# Antibody Fv variants against a ParE-like toxin

The target was the type II bacterial toxin-antitoxin system ParE-like toxin domain-containing protein from Bacillota.

Target sequence: MYELVVLNSAAKQLSKFDKPVRNKIIAVLGEIAANPFIGDRLKGDLATLYSYHLKAAGVEYRIAYQIKEQEVVVIVM

Starting Fv, numbered sequentially along each chain: VH: EVQLVQSGAEVKKPGASVKVSCKASGYNFTEHPIHWVRQAPGQGLEWIGYIFVEFDSDTYRRKFQGRVTMTADTSTSTVYMELSSLRSEDTAVYYCARLHLGGDDDDPSDYWGQGTLVTVSS VL: DVQVTQSPSSLSASVGDRVTITCRSSQSVDDSFGGNDFSWYLHKPGKAPQLLIYETSNRASGVPDRFSGSGSGTDFTLTISSLQPEDFATYYCQQIDRNRATFGQGTKVEIK

Computed backbone of the complex, before any changes:
């Protein structure tokens, strides 16, 4: 079980989404914290990052995060 | 507009616990971290930790791990910081704060509570 | 934990003086994706801390032009170009790394 760290920039982005989308994303963050390897590892200069894709309200969203020791650090949505 | 109002001063004996409240108004407090910072007499500012209610996320400075607990009551828009096993060096003014968010922040301001003096004496 | 060393611990100055305060961090702000930020605070007895500078060099709302911040990596500087009577206070730098804040030890600026 990994500790969830949502960076202020990511939290600010989340505040701009409608509540149903926001709640779906929050639930997905809980799933990532439980098993952070369900996301896809990115390549190239971004190889330290993971991306998780989800669809909410007919729109495709992506969550970018890092796995550092016992933490999942959410960087951008 | 945004206000953080803290509970009043406390006097405690060593070994006891103290629970300081911070009532937020003027914004949805669950959407921003609330940090706790203290200052002991003659000392500098010391960060204790934060609670981020929306993500059920709380993080404490290592020095306080095991002695501090942060909780929230969303029905009263209030966060709490409880510090246990008090020692004389825990005597300080305790602040809650909503620190500015980085990046393209439309509101480049911090919001701080008025401070709560906690005195630990035998 | 990140450590931040602030210097000097105190200084004496006159109104109109140029004042420089420095901080050095044990962890570079360049080591993480947007999760690191460096700020400066002013603190007077009996009052809550007041944000002066955020993101290294941006002045907070209502902060006069005489306050400026600079730095990169591990080394950061607050400069007061012409000290005013209301500027006698204690100043703290702060680094945030992955939402964890660390304050410097503080610099007390006193009237000469």
């Amino acid at each position: 079980m990994y500790e969830l760290v949502v960076l202020n920039s990511a939290a600010k982005q989340l505040s701009k989404f409608d509540k149903p989308v926001r709640n779906k994303i929050i639930a997905v963050l809980g799933e990532i914290a439980a098993n952070p390897f369900i996301g896809d590892r990115l390549k190239g200069d971004l190889a330290t990052l993971y991306s998780y894709h989800l669809k909410a309200a007919g729109v495709e969203y992506r969550i970018a995060y890092q796995i550092k020791e016992q933490e999942v650090v959410v960087i951008v949505m | 507009e945004v206000q953080l109002v803290q509970s009043g001063a406390e006097v405690k004996k060593p070994g006891a616990s103290v629970k300081v409240s911070c009532k937020a108004s003027g914004y949805n407090f669950t959407e921003h971290p609330i940090h706790w910072v203290r200052q002991a007499p003659g000392q500098g500012l010391e960060w204790i930790g934060y609670i981020f209610v929306e993500f059920d996320s709380d993080t404490y400075r290592r020095k306080f791990q095991g002695r501090v607990t942060m909780t929230a009551d969303t029905s009263t828009s209030t966060v709490y910081m409880e510090l246990s096993s008090l020692r004389s060096e825990d005597t300080a003014v305790y602040y809650c704060a909503r620190l500015h968010l980085g990046g393209d922040d439309d509101d480049p301001s911090d919001y701080w509570g008025q401070g709560t003096l906690v005195t630990v004496s035998s | 934990d990140v450590q931040v060393t602030q210097s000097p611990s105190s200084l004496s100055a006159s109104v109109g003086d140029r004042v420089t305060i420095t901080c050095r961090s044990s962890q570079s702000v360049d080591d993480s994706f947007g999760g690191n930020d460096f700020s400066w605070y002013l603190h007077k007895p009996g009052k809550a801390p007041q944000l002066l500078i955020y993101e290294t060099s941006n002045r907070a709302s209502g902060v006069p032009d005489r306050f400026s911040g600079s730095g990169s990596g591990t080394d950061f500087t607050l400069t007061i170009s012409s000290l005013q009577p209301e500027d006698f206070a204690t100043y703290y730098c702060q680094q945030i790394d992955r939402n964890r804040a660390t304050f410097g030890q503080g610099t007390k600026v006193e009237i000469k």

All structures and binding effects described here were computed, and only experiments could confirm them.

## CDR-L1 and the heavy-chain loops

Light-chain Phe33→Arg/Ile96→Thr was predicted to hinder binding relative to the starting design, which remained the incumbent. Phe33 had rested against target Leu49 and Ile75, whereas arginine only grazed Leu7 and Ile75. Neither residue at position 96 made a steady contact. A charged group probably suited this hydrophobic patch poorly, although the substitutions were not tested separately.

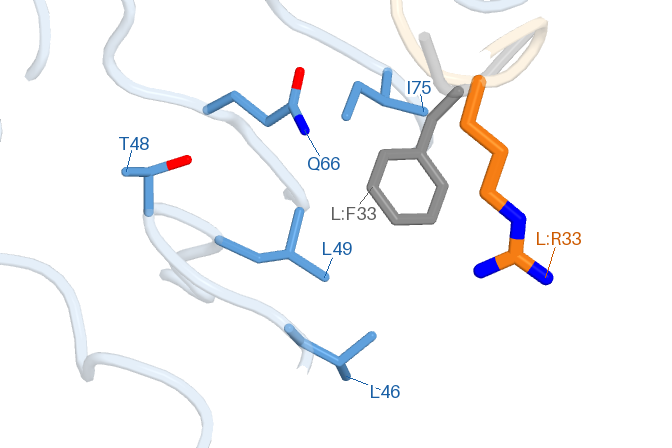
Light-chain Phe33→Arg near target Leu49, Gln66 and Ile75, with the old side chain gray, the new one orange and target residues blue. Throughout, dashed lines are the polar contacts of just the one model drawn; some don't hold up in repeat predictions, and the text doesn't count them.

The binder bearing heavy-chain Gly103→Arg was expected to hold the target about as well as the incumbent, and was not kept. Neither residue engaged the target steadily from this CDR-H3 position, so the added charge had no evident partner.

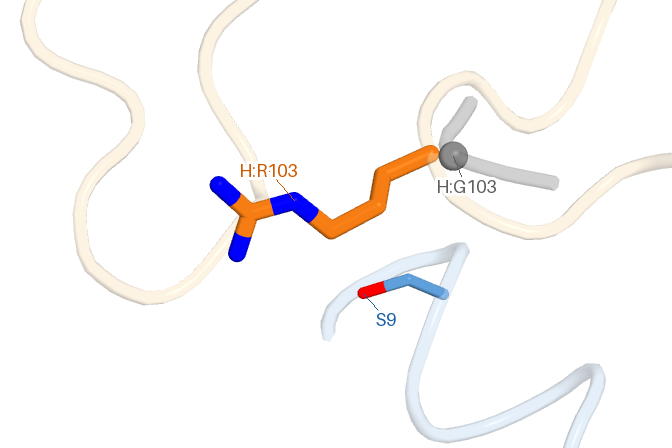
Heavy-chain Gly103→Arg with target Ser9.

The modelled interaction of the heavy-chain Glu31→Phe/Glu54→Met variant gained strength, and it became the incumbent. In CDR-H1, Phe31 kept the contact with target Arg22 and added Ser15. In CDR-H2, Met54 gave up a salt bridge to target Arg22 but reached Ala11 and Leu14 as well as Ile26. Nearby, heavy-chain Phe55 gained contact with target Leu4, while heavy-chain Ser57 lost its hydrogen bond to that residue's backbone. Nonpolar coverage of the helical surface apparently outweighed the lost polar bonds, but neither substitution could be credited alone.

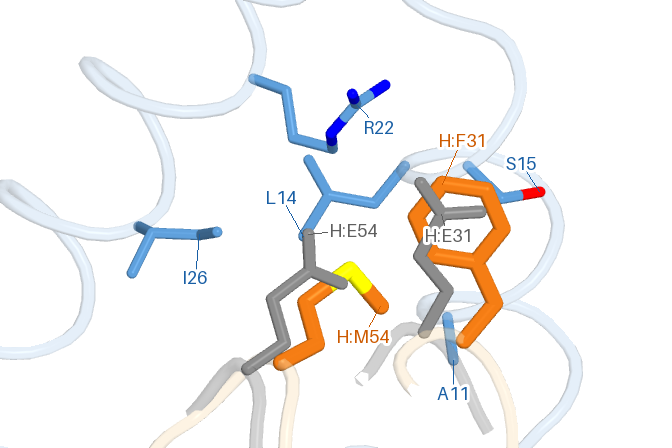
Heavy-chain Glu31→Phe/Glu54→Met with target Ala11, Leu14, Ser15, Arg22 and Ile26.

For heavy-chain Asp106→Tyr/light-chain Phe33→Val, predicted affinity fell far below the incumbent's. Tyrosine lost the aspartate's marginal contact with target Lys12. Valine retained target Ile75 but not Leu46 or Leu49, suggesting that it was too short to span the patch. Either change could have contributed to the decline.

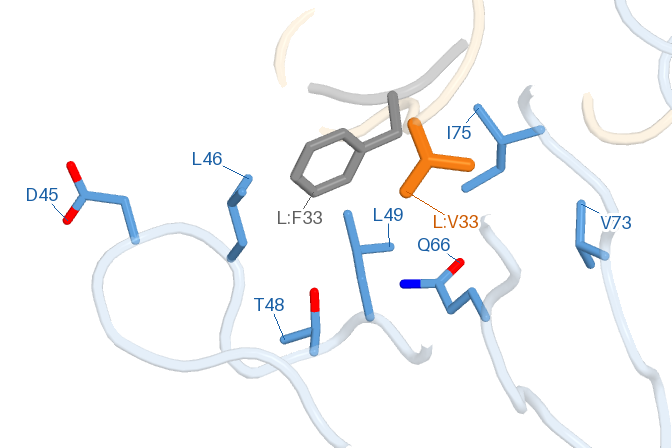
Light-chain Phe33→Val with target Leu46, Leu49 and Ile75.

Heavy-chain His100→Tyr was computed to help binding and was carried forward. Neither side chain at this CDR-H3 position touched the target consistently, so the contacts did not explain the gain.

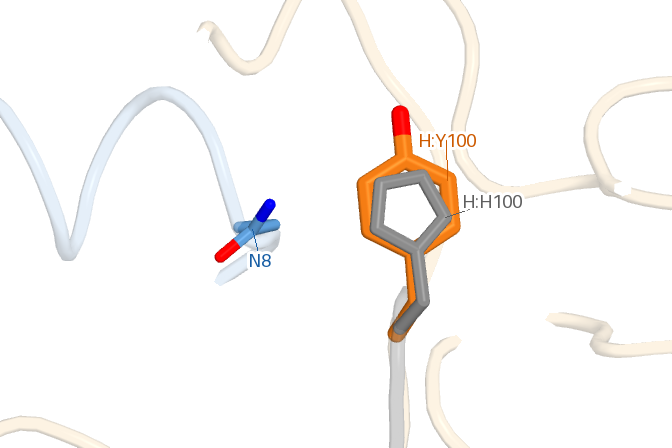
Heavy-chain His100→Tyr with target Asn8.

## The light-chain loops at the target's strands

The binder bearing light-chain Arg100→Gly was predicted to stick far less well than the incumbent. This CDR-L3 arginine had only brushed target Glu3 and Glu71, and the glycine variant could not be placed reliably on the target. Lost charge attraction or a more flexible loop were possible but uncertain causes.

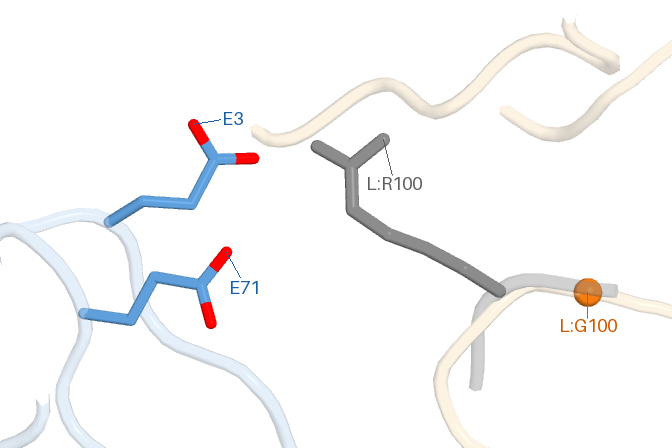
Light-chain Arg100→Gly with target Glu3 and Glu71.

The modelled interaction of the light-chain Asn99→Asp variant lost much strength against the incumbent. Asparagine had hydrogen-bonded to the backbone of target Val6, whereas aspartate merely lay against Val5. An amide can donate a hydrogen bond and a carboxylate cannot, which may account for the loss.

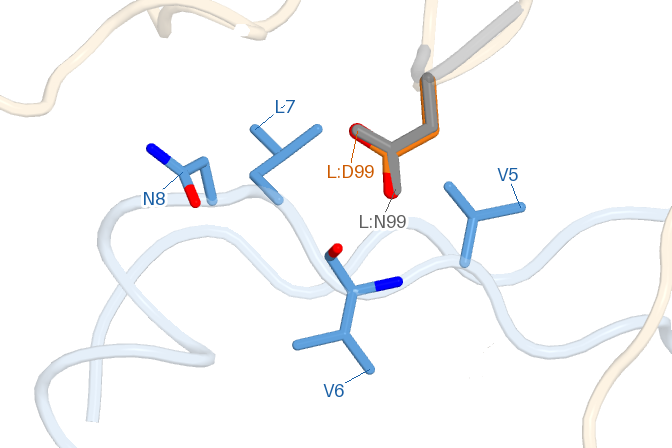
Light-chain Asn99→Asp with target Val5, Val6, Leu7 and Asn8.

For light-chain Asp31→Gln, predicted affinity stayed about level, and the incumbent was retained. The substitution removed a CDR-L1 salt bridge to target Lys68 and supplied no steady replacement, implying that this ion pair contributed little.

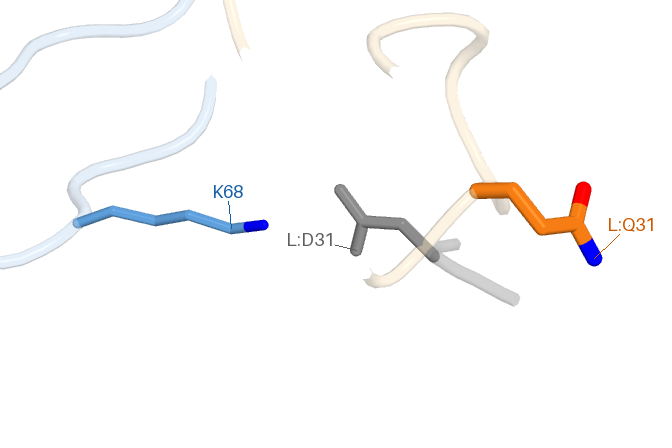
Light-chain Asp31→Gln with target Lys68.

## CDR-H1 and CDR-H2

Heavy-chain Phe31→His was roughly binding-neutral in the predictions and was not adopted. Histidine stayed against target Ser15 and hydrogen-bonded to it, while the contact with target Arg22 passed to heavy-chain Met54. These changes may have offset one another.

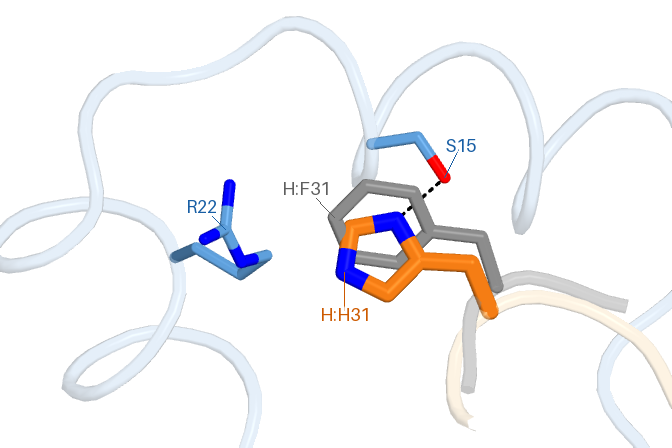
Heavy-chain Phe31→His with target Ser15 and Arg22.

The binder bearing heavy-chain Thr59→Arg was expected to bind about as well as the incumbent, so threonine stayed. A hydrogen bond to target Glu3 gave way to salt bridges with Glu3 and Glu71 and a contact with Val5. The cost of desolvating and ordering a long, charged side chain may have cancelled the benefit.

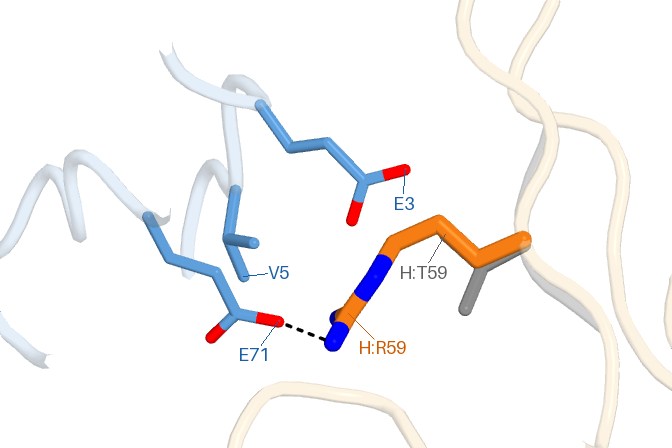
Heavy-chain Thr59→Arg with target Glu3, Val5 and Glu71.

The computed interaction of the heavy-chain Phe55→Leu variant roughly kept the incumbent's strength, without displacing it. Phenylalanine had contacted target Leu4, Val6, Leu14, Ile26 and Leu29. Leucine retained only Val6 and Ile26, and heavy-chain Met54 lost its own contact with Ile26. A smaller hydrophobic residue apparently sufficed between the target's strand and helices.

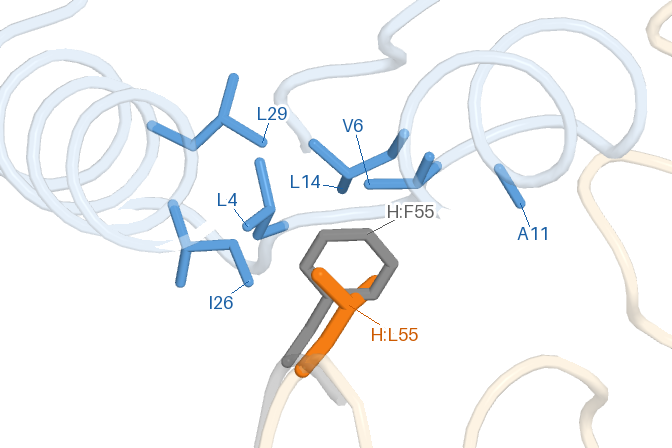
Heavy-chain Phe55→Leu with target Leu4, Val6, Leu14, Ile26 and Leu29.

For heavy-chain Ser57→Ile, predicted affinity rose, and the variant became the incumbent. Serine by then scarcely reached target Leu4, whereas isoleucine settled against it, although heavy-chain Phe55 lost its Leu4 contact. A branched nonpolar side chain probably matched this strand leucine better than a small hydroxyl-bearing one.

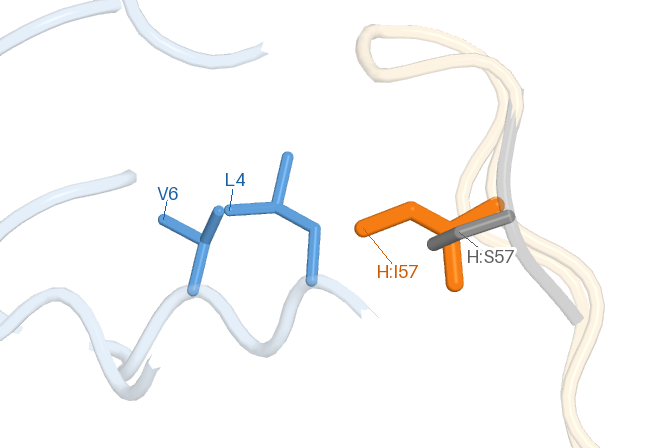
Heavy-chain Ser57→Ile with target Leu4 and Val6.

## The aromatic contacts and CDR-L3

Heavy-chain Phe52→Leu/light-chain Arg100→Ile was predicted to hinder binding severely. Phe52 had sat against target Ala11, while leucine only skimmed Val6. Isoleucine removed the salt bridges that Arg100 made with target Glu3 and Glu71 in this incumbent. Heavy-chain Met54 also lost contact with target Ala11, as did light-chain Asn99 with target Val5. The penalty could not be apportioned between the substitutions.

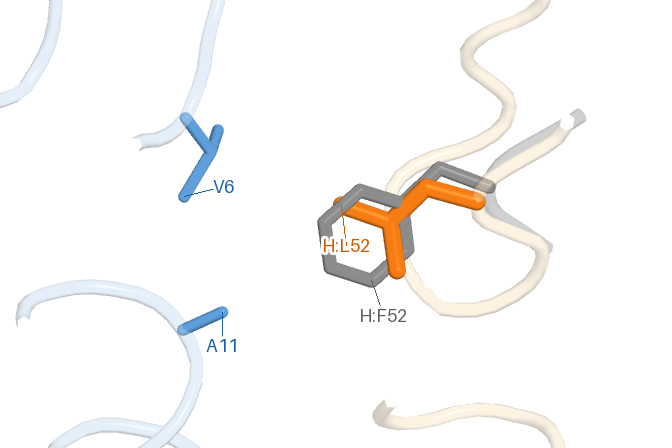
Heavy-chain Phe52→Leu with target Val6 and Ala11.

The binder bearing heavy-chain Phe31→Asp/light-chain Phe33→Glu was expected to hold the target less well than the incumbent. Aspartate lost target Arg22 and hardly reached Ser15, and glutamate made only glancing contact with target Leu49, Gln66 and Ile75, which the ring had covered. Heavy-chain Met54 shifted from target Ala11 to Ser15, and heavy-chain Asp104 met target Lys12. Carboxylates probably replaced the broad aromatic surfaces poorly, though their separate effects were unresolved.

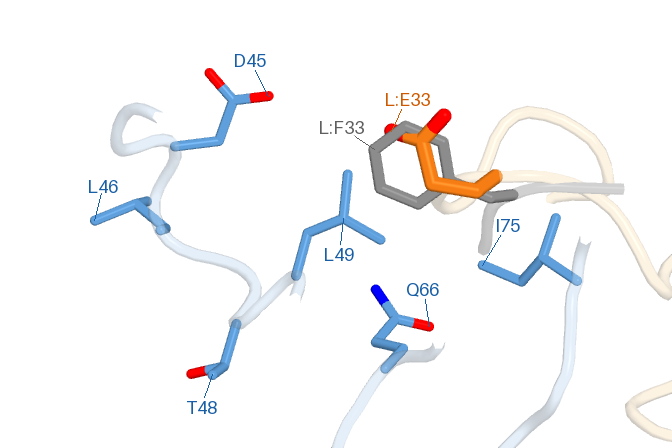
Light-chain Phe33→Glu with target Leu49, Gln66 and Ile75.

The modelled interaction of the heavy-chain Phe52→Asn variant was far weaker than the incumbent's. Asparagine lost target Ala11 and found no steady partner. Light-chain Asn99 also lost contact with target Val5, while heavy-chain Leu101 gained one with target Asn8. This single substitution showed that position 52 mattered in itself, plausibly because a large ring was needed to reach the small alanine.

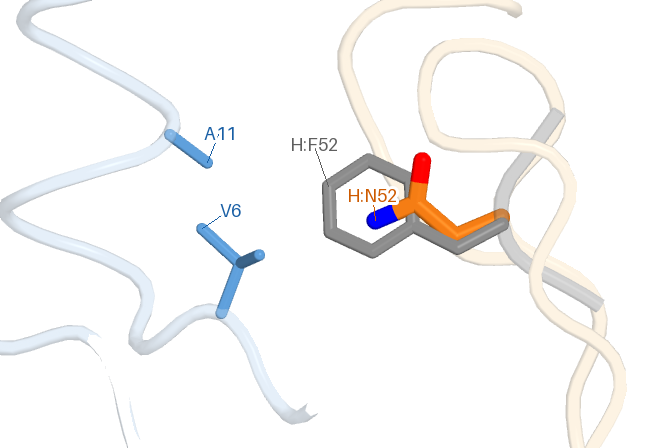
Heavy-chain Phe52→Asn with target Val6 and Ala11.

For light-chain Arg100→Gly, now made in the Ile57-bearing incumbent, predicted affinity fell steeply. Here the arginine had formed salt bridges with target Glu3 and Glu71. Their removal was a plausible cause, but the variant again yielded no dependable binding geometry.

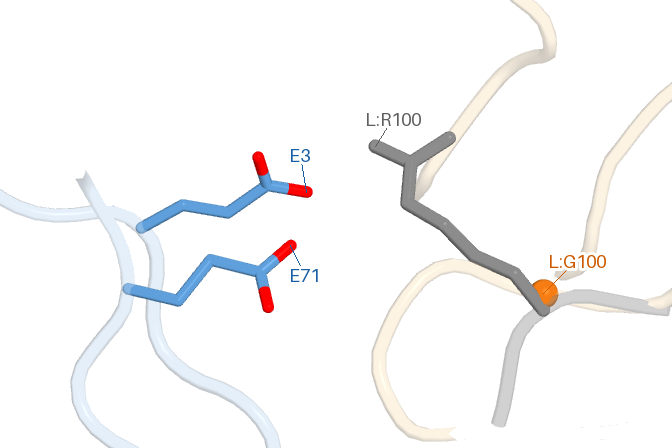
Light-chain Arg100→Gly, laid onto the earlier design's pose, with target Glu3 and Glu71.

Light-chain Asn99→Leu was computed to hinder binding and was not kept. Leucine preserved the contact with target Val5 but could not hydrogen-bond to the Val6 backbone. Both replacements at this position thus lost the bond, and the larger penalty for aspartate, in an earlier incumbent, may have reflected placing a charge beside a nonpolar residue.

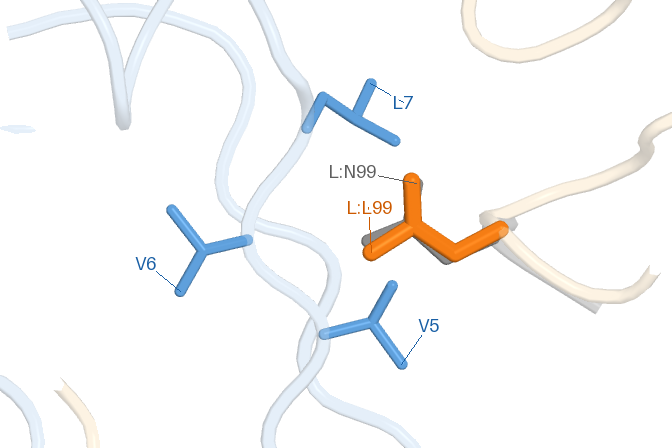
Light-chain Asn99→Leu with target Val5, Val6 and Leu7.

## The whole interface

The best design carried heavy-chain Glu31→Phe/Glu54→Met/Ser57→Ile/His100→Tyr with an unchanged light chain. It was predicted to bind far better than the starting design, and its interface was modelled with confidence.

Final Fv: VH: EVQLVQSGAEVKKPGASVKVSCKASGYNFTFHPIHWVRQAPGQGLEWIGYIFVMFDIDTYRRKFQGRVTMTADTSTSTVYMELSSLRSEDTAVYYCARLYLGGDDDDPSDYWGQGTLVTVSS VL: DVQVTQSPSSLSASVGDRVTITCRSSQSVDDSFGGNDFSWYLHKPGKAPQLLIYETSNRASGVPDRFSGSGSGTDFTLTISSLQPEDFATYYCQQIDRNRATFGQGTKVEIK

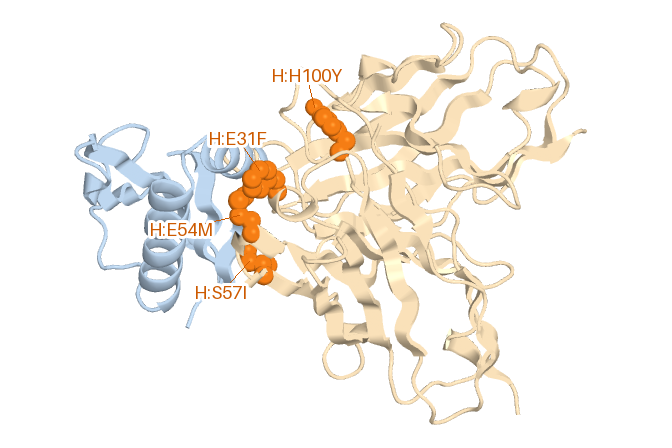
The final complex, with the target pale blue, the binder pale orange and side chains that differ from the start as orange spheres.

On the heavy chain, the predictions favored nonpolar coverage of the target's helices and adjoining strand: Phe52 against target Ala11, Ile57 against target Leu4, and phenylalanine or leucine at position 55 against target Val6 and Ile26. Phe31 and Met54 were favored as a pair over glutamates near target Arg22, with histidine tolerated at position 31. Tyrosine was preferred at heavy-chain position 100 for reasons the contacts did not reveal.

On the light chain, the predictions favored Asn99 for its hydrogen bond to the target Val6 backbone, and Arg100 opposite target Glu3 and Glu71. Phe33 also appeared preferable over the patch at target Leu49 and Ile75, although it was only ever replaced alongside another residue. The changes to avoid were shrinking heavy-chain Phe52, replacing light-chain Asn99 or Arg100, and probably putting a small or charged residue at light-chain position 33. Extra arginines at heavy-chain positions 59 and 103 brought no predicted gain, even where new salt bridges formed.